The target is a Marinitoga response regulator containing a CheY-like receiver domain and an AraC-type DNA-binding domain.

Target sequence, which may cover just one domain: MPVTVLVVDDSKFDRIILKDMLENLGYMVVGEAENGKEAVKEYFKTMPDIVLMNLMMPVMNGIEAMTFILENDPSANIIVTSSSSEKKYVTEAIKNGAKDFLVIPIKEKKLIEAIENILSAK

Starting nanobody, numbered sequentially along the chain: EVQLVESGGGTVQPGGSLRLSCEVSGTTFTNWLMGWDRQAPGKQRELVATIYSTGVIEYADSVKGRFAISRDKDKNTVYLEMNNLKPEDTAVYYCDVFLIDKATLRYVDSWGQGTQVTVSS

Structure prediction before any mutation:
Amino acid sequence: MPVTVLVVDDSKFDRIILKDMLENLGYMVVGEAENGKEAVKEYFKTMPDIVLMNLMMPVMNGIEAMTFILENDPSANIIVTSSSSEKKYVTEAIKNGAKDFLVIPIKEKKLIEAIENILSAK
Amino acid sequence: EVQLVESGGGTVQPGGSLRLSCEVSGTTFTNWLMGWDRQAPGKQRELVATIYSTGVIEYADSVKGRFAISRDKDKNTVYLEMNNLKPEDTAVYYCDVFLIDKATLRYVDSWGQGTQVTVSS
């Protein structure tokens, strides 16, 4: 069974790059969202194994979407993506239940490690 | 069956104000998000404002400081106060709700027919 992934990023370009990387690694992208409202909807519509959530979709949108998802489904595996200038928000996301974070630009090796660490810890 | 009735649209001059209402009926759920999207002629639908059942509120950057979303718990109604309106705010405004049953993770995704807001001259 392929690992399913929801990609959340307000940049269509970054979603295309990340989707291509995920699919080449054998993951299945089951949904995409460009804001927190869509992310919440897509999460419950697709119930993915992994969520990649960019914090740059209005500053608070990704954190609030993650919080709502986790309050309704505590088993959600959310990996936050960010640039280095957003470390304070990454820290807040981890405190609120994100499983890991990836620095943009996302490297293939780091993406694999983050996903495998989350799924093996069950 | 969930039903949404939007009201409060209309035509105003730049700098004016409107209050949109969305009454939600046919449900007793406690976990939800509600909000407003808009669609201008020839453009894609865009998020305007969202309020979560947790009390958290989010706005599109283009409306921050000018629009305020709120909820009346007793009437199951969501409001959008729109102030300092600009011609670029002209659009059909759609109320929508997303409802989640926490026990089953089943969802309802519903939206209204829209109400026209026109900011002109």
């Amino acid at each position: 069974m392929p690992v399913t992934v929801l990609v959340v990023d307000d940049s269509k370009f970054d979603r295309i790059i990340l989707k291509d990387m995920l699919e080449n690694l054998g993951y299945m992208v089951v949904g995409e969202a460009e804001n927190g409202k869509e992310a919440v909807k897509e999460y419950f519509k697709t119930m993915p194994d992994i969520v990649l959530m960019n914090l740059m979709m209005p500053v608070m949108n990704g954190i609030e979407a993650m919080t709502f998802i986790l309050e309704n489904d505590p088993s959600a595996n959310i990996i936050v993506t960010s640039s280095s200038s957003e470390k304070k928000y990454v820290t807040e996301a981890i405190k609120n239940g994100a499983k890991d974070f990836l620095v943009i630009p996302i490297k293939e090796k780091k993406l694999i490690e983050a996903i495998e660490n989350i799924l093996s810890a069950k | 069956e969930v039903q949404l009735v939007e009201s409060g649209g209309g035509t105003v001059q730049p700098g004016g104000s409107l209050r949109l209402s969305c009454e939600v009926s046919g449900t007793t759920f406690t976990n939800w998000l509600m909000g407003w999207d808009r669609q201008a002629p020839g453009k894609q639908r865009e998020l305007v404002a969202t309020i979560y059942s947790t009390g958290v509120i989010e706005y599109a950057d283009s409306v921050k400081g000018r629009f305020a979303i709120s909820r009346d718990k007793d009437k199951n109604t969501v409001y959008l106060e729109m102030n300092n309106l600009k011609p670029e705010d002209t659009a059909v405004y759609y109320c929508d709700v997303f409802l989640i049953d926490k026990a089953t993770l089943r969802y309802v995704d519903s939206w209204g027919q829209g109400t026209q807001v026109t900011v002109s001259s």

Every structure and effect here comes from a prediction model and its assessment of the interface, not from measurement.

## Design 1: N31S+D96E

N31S in CDR1 is paired with D96E in CDR3, and the predicted effect is positive. Asn31 hydrogen-bonds to the target's Asn72, whereas the shorter serine only grazes target Phe68. Asp96 forms salt bridges with target Lys37 and Lys41, and the longer glutamate keeps just the one to Lys41. The binder's Phe98 and Asp109 also lose some packing. These losses do not explain the gain, and neither mutation can be credited alone. Both carry forward in what is now the current lead.

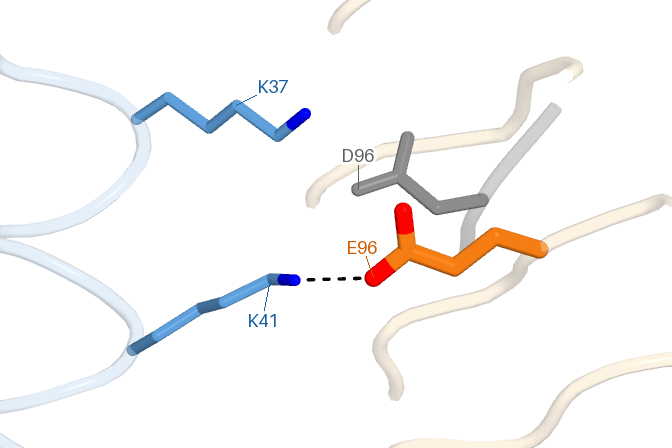
D96E is shown with target Lys37 and Lys41, the old side chain in gray, the new one in orange and the target's residues in blue. Throughout, dashed lines are the polar contacts of just the one model drawn; the description keeps to bonds found in a majority of the models.

## Design 2: W32L+F98Y

Combining W32L in CDR1 with F98Y in CDR3 has a strongly negative predicted effect. Trp32 lies against the target's Lys37, Val40 and Phe68, while leucine touches Phe44 and Phe68. Tyr98 keeps the phenylalanine's contact with target Lys41, adds a hydrogen bond to its backbone and reaches Phe44. Nearby, binder Ile100 loses target Phe68 and Asn72. Removing the broad tryptophan ring and disturbing CDR3 may cost more than the new bond returns.

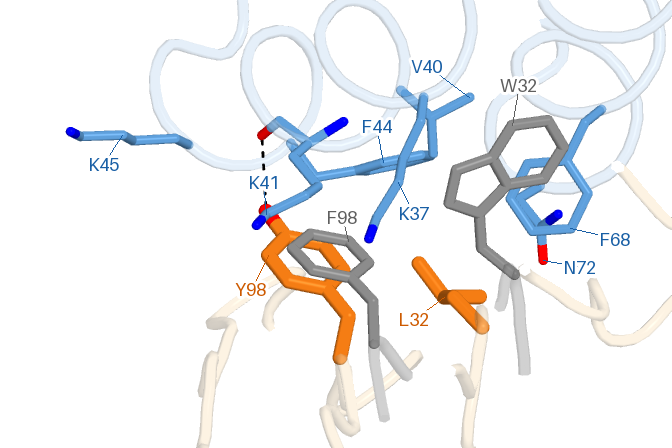
W32L+F98Y is shown with target residues including Lys37, Lys41, Phe44 and Phe68.

## Design 3: Y107K

For Y107K in CDR3, the predicted effect is strongly negative. Tyr107 rests against the target's Phe44 and Lys45, but with lysine here the model finds no reliable binding arrangement. The mutation removes an aromatic surface and brings a positive charge toward a lysine-rich helix, and either could be responsible.

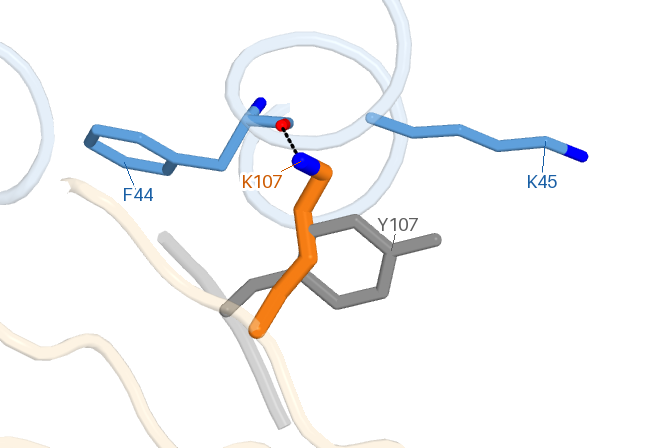
Y107K appears beside target Phe44 and Lys45.

## Design 4: T50I+S53K

Two CDR2 mutations, T50I+S53K, give a large negative predicted effect. In the current lead, Thr50 just brushes target Lys37 and Ser53 sits against target Phe68. The mutant cannot be placed with confidence, so its contacts are unknown. Both small polar side chains become bulkier, which may crowd the interface, though their separate roles are unresolved.

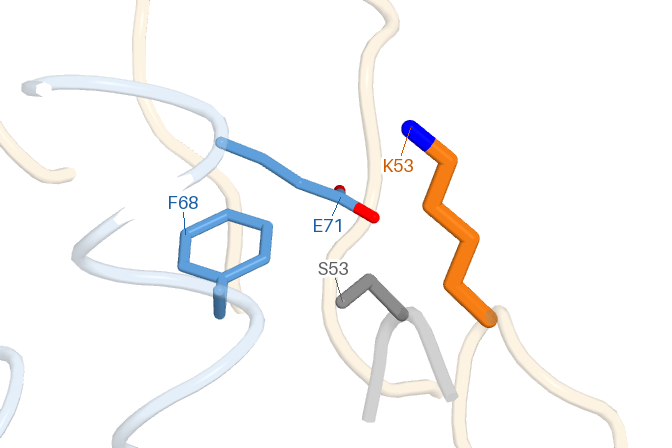
S53K is drawn with target Phe68 and Glu71.

## Design 5: D109N

The predicted effect of D109N, in CDR3, is strongly negative. Asp109 forms salt bridges with the target's Lys41 and Lys45, which lie one helical turn apart. Asparagine loses both and makes only a glancing contact with Lys41. Because the two side chains are nearly the same size, the comparison points to negative charge as what this position needs.

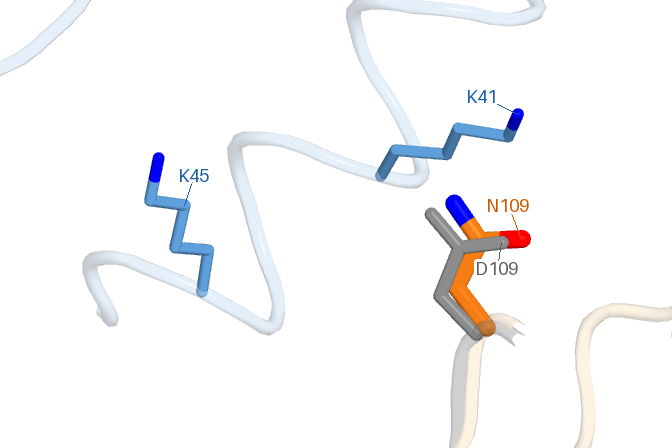
D109N is shown next to target Lys41 and Lys45.

## Design 6: F98M+D109E

With F98M+D109E, both in CDR3, the predicted effect is again strongly negative. In the current lead, Phe98 leans on target Lys41, and Asp109 pairs with that lysine and Lys45. No dependable complex emerges for the mutant. Glutamate keeps the charge but holds it farther out, and methionine replaces a rigid ring with a flexible chain. This design alone cannot show which matters.

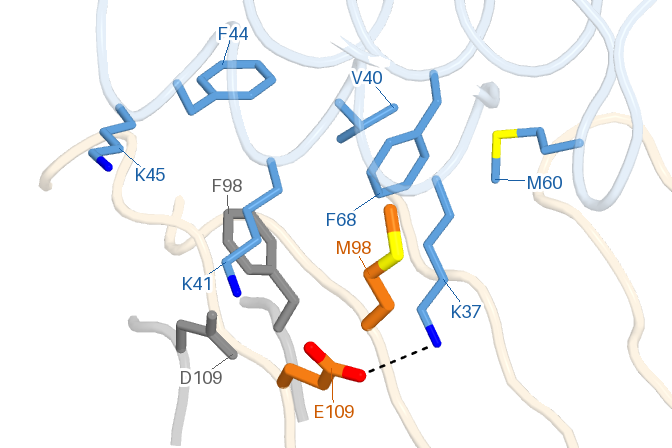
F98M+D109E appears among target residues including Lys41, Phe44 and Lys45.

## Design 7: I100F

I100F enlarges a CDR3 side chain, with a strongly negative predicted effect. Ile100 nestles among the target's Phe44, Phe68 and Asn72, whereas the phenylalanine version has no confidently modelled position on the target. Another ring might seem a natural partner for two aromatic residues, but the space probably suits a smaller, branched side chain.

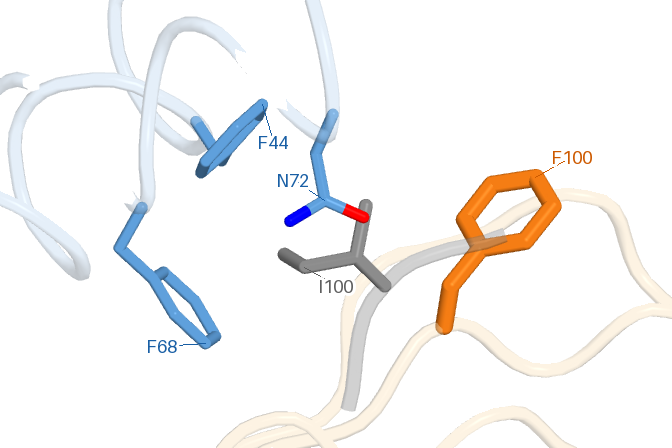
I100F is shown with target Phe44, Phe68 and Asn72.

## Design 8: F98L

A large negative predicted effect follows from F98L in CDR3. Phe98 packs against target Lys41, and with leucine the model no longer settles on a trustworthy complex. A flat ring can lie along the hydrocarbon part of a lysine and also interact favorably with its charge. Leucine is hydrophobic but lacks that face, which suggests that hydrophobicity alone is insufficient here.

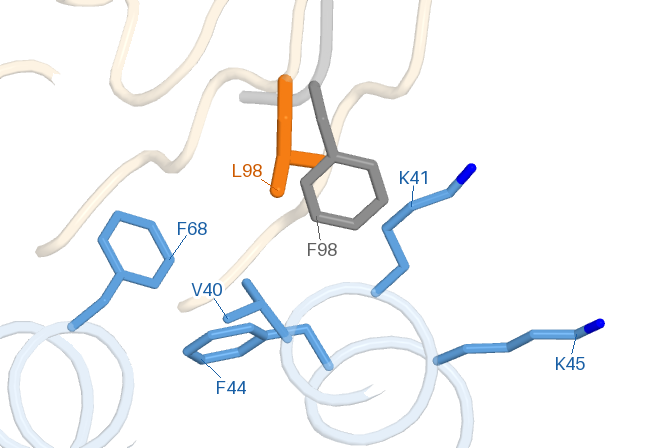
F98L is drawn with target residues including Val40, Lys41, Phe44 and Lys45.

## Design 9: T30L

T30L in CDR1 has an essentially neutral predicted effect. Thr30 touches target Phe68, while leucine finds no consistent partner. Elsewhere, the binder's Leu47 and Glu58 gain contacts with target Val59 and Met60, respectively. These may offset the loss, or position 30 may simply contribute little. The current lead keeps threonine.

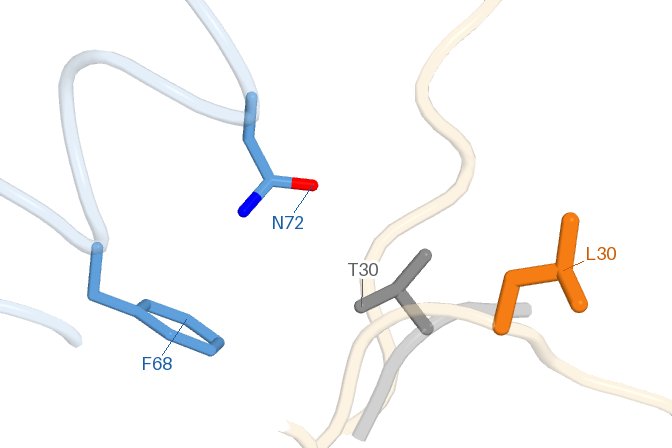
T30L appears with target Phe68 and Asn72.

## Design 10: F98M

Made on its own, F98M has a strongly negative predicted effect. The ring that lies against target Lys41 is gone, and the binder's placement becomes uncertain. This mutation is therefore enough to produce a loss like that of design 6, leaving the effect of D109E unknown. Together with the leucine result, it suggests that this CDR3 position needs an aromatic shape.

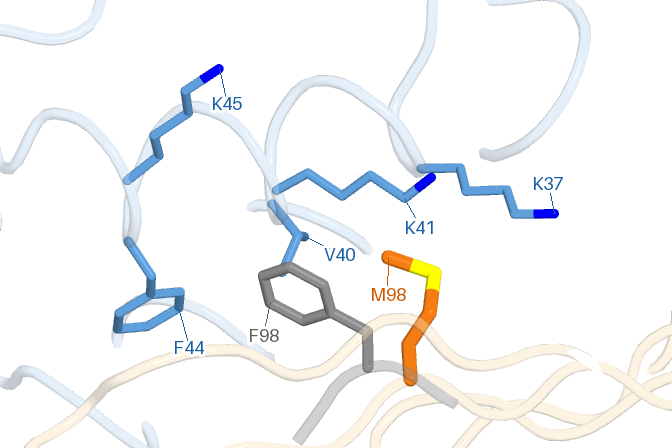
F98M is shown among target Lys37, Val40, Lys41, Phe44 and Lys45.

## Design 11: Y52F

Y52F removes a hydroxyl group from CDR2, and the predicted effect is positive. Tyr52 contacts target Lys37, whereas phenylalanine settles against the target's Val40 and Phe68. Burying a hydroxyl without a hydrogen-bond partner is costly, so the plain ring probably fits this nonpolar patch more easily. Y52F joins N31S+D96E in the current lead.

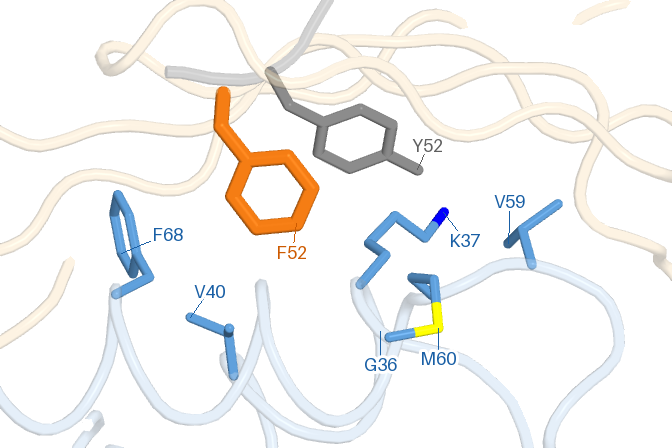
Y52F is drawn with target residues including Lys37, Val40 and Phe68.

## Design 12: S53Y+E96D

Pairing S53Y in CDR2 with the CDR3 reversion E96D yields a strongly negative predicted effect. Ser53 only skims target Phe68, while tyrosine packs against it and hydrogen-bonds to target Glu71, although binder Thr54 loses its own contact with that ring. In the current lead, Glu96 forms salt bridges with target Lys37 and Lys41 and also lies along Lys41. Aspartate keeps the bridges without that packing. Bulk at 53 or shorter reach at 96 could be at fault, and the added hydrogen bond does not make up for it.

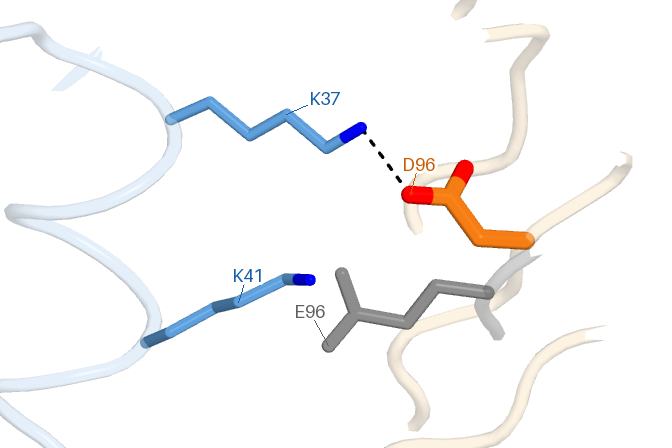
E96D is shown beside target Lys37 and Lys41.

## Design 13: F52Y+Y107F

The predicted effect is strongly negative when F52Y in CDR2 accompanies Y107F in CDR3. With its hydroxyl restored, residue 52 leaves the target's Val40 and Phe68 for Met60. Phe107 retains the tyrosine's contacts with target Phe44 and Lys45. Design 11 suggests that position 52 accounts for some of the loss, but unchanged contacts do not rule out a cost at 107.

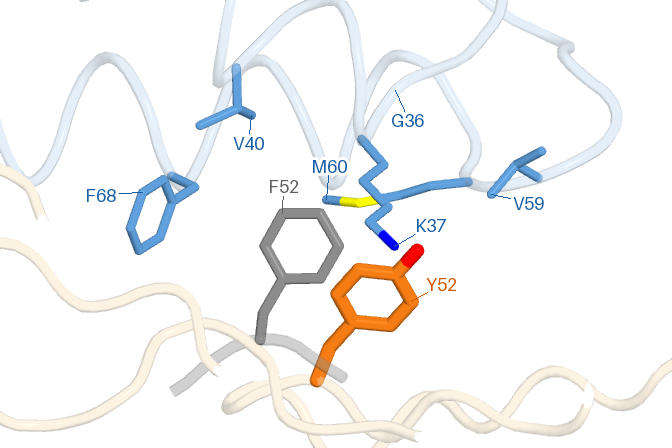
F52Y appears with target residues including Val40, Met60 and Phe68.

## Design 14: S31Y

For S31Y in CDR1, the predicted effect is negative. In the current lead, Ser31 hydrogen-bonds to target Asn72, but tyrosine gives up that bond and scarcely reaches target Phe68. Binder Thr30 gains a contact with that ring and Trp32 engages target Lys37, while the binder's Asp37, Leu47 and Thr50 all lose their hold on the same lysine. The larger side chain seems to shift how the nanobody sits, sacrificing the framework salt bridge made by Asp37.

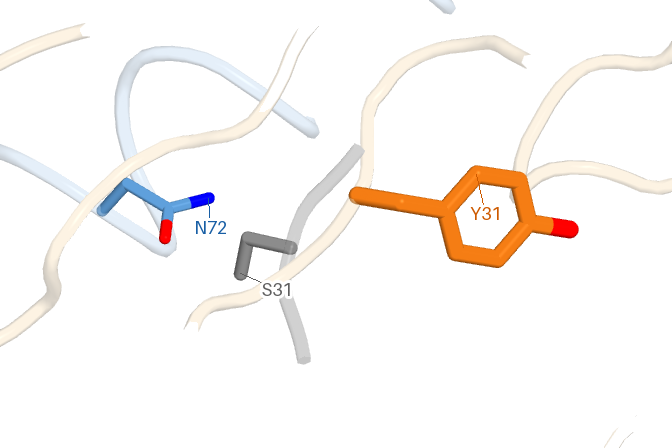
S31Y is drawn beside target Asn72.

## Design 15: Y107F

Y107F alone has a negative predicted effect, milder than that of design 13. Either CDR3 ring rests on the target's Phe44 and Lys45, so the contacts do not explain the difference. Removing a hydroxyl is favored at position 52 and disfavored at 107, which shows how much even a conservative mutation depends on its surroundings.

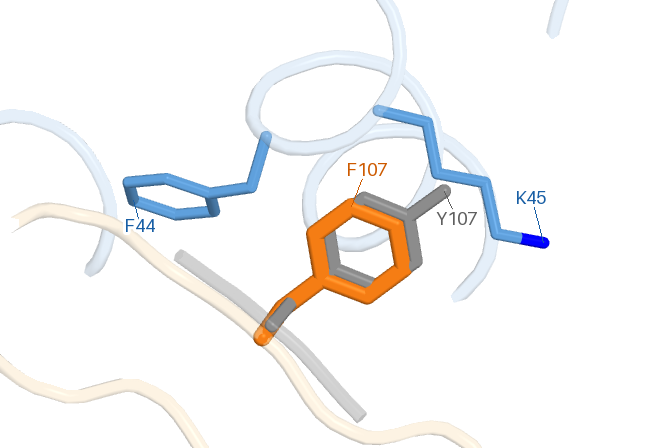
Y107F is shown with target Phe44 and Lys45.

## Design 16: V56Y+I100V

Together, V56Y in CDR2 and I100V in CDR3 have a roughly neutral predicted effect. Val56 touches target Glu64, and tyrosine extends this to Met60 and Asn61, hydrogen-bonding to the latter. Val100 keeps the isoleucine's contacts with target Phe44, Phe68 and Asn72. Both mutations may be tolerated, or a gain from one may cancel a loss from the other. Neither is carried forward.

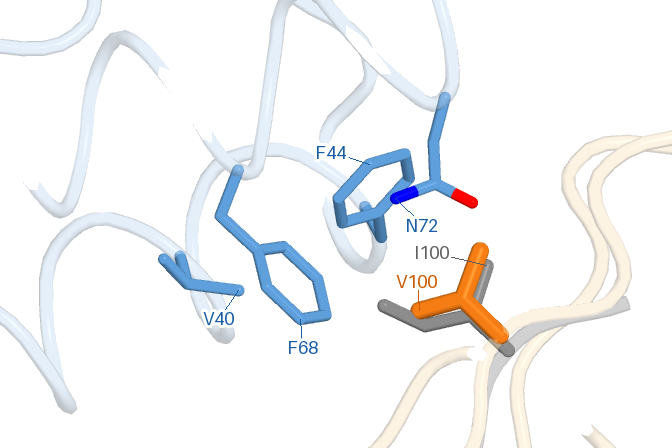
I100V appears among target Val40, Phe44, Phe68 and Asn72.

## What the target wants from a binder

The best design overall is design 11, carrying N31S+Y52F+D96E. Relative to the starting nanobody, the predicted effect is strongly positive, and the interface is modelled with confidence.

Final sequence: EVQLVESGGGTVQPGGSLRLSCEVSGTTFTSWLMGWDRQAPGKQRELVATIFSTGVIEYADSVKGRFAISRDKDKNTVYLEMNNLKPEDTAVYYCEVFLIDKATLRYVDSWGQGTQVTVSS

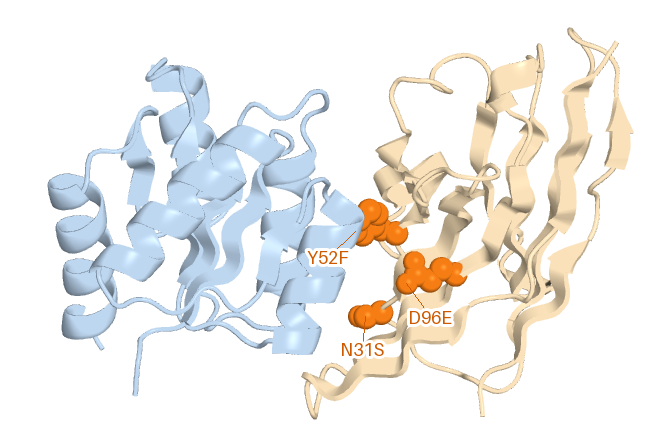
The final complex is shown with the target in pale blue, the binder in pale orange and the side chains changed by N31S+Y52F+D96E as orange spheres.

The predictions favor acidic side chains facing the target's helical row of Lys37, Lys41 and Lys45. The binder's Asp37 pairs with the first, Glu96 with the first two, and Asp109 with the last two. The evidence for charge is clearest at 109, while glutamate at 96 is only ever compared with aspartate alongside another mutation.

They also favor closely fitted packing over the target's Val40, Phe44 and Phe68 and along the neighboring lysines. On the binder, this means phenylalanine at 52 and 98, tyrosine at 107, and a branched aliphatic residue at 100, either isoleucine or possibly valine. A small polar residue at 31 can hydrogen-bond to target Asn72. Binder positions 30 and 56 appear more permissive.

The changes to avoid, according to the predictions, are neutralizing the binder's Asp109, replacing the ring at 98 with leucine or methionine, putting lysine or phenylalanine at 107, restoring the hydroxyl at 52, and introducing a large ring at 31 or 100. Bulky residues at 53 are also suspect, though they appear only in paired mutations.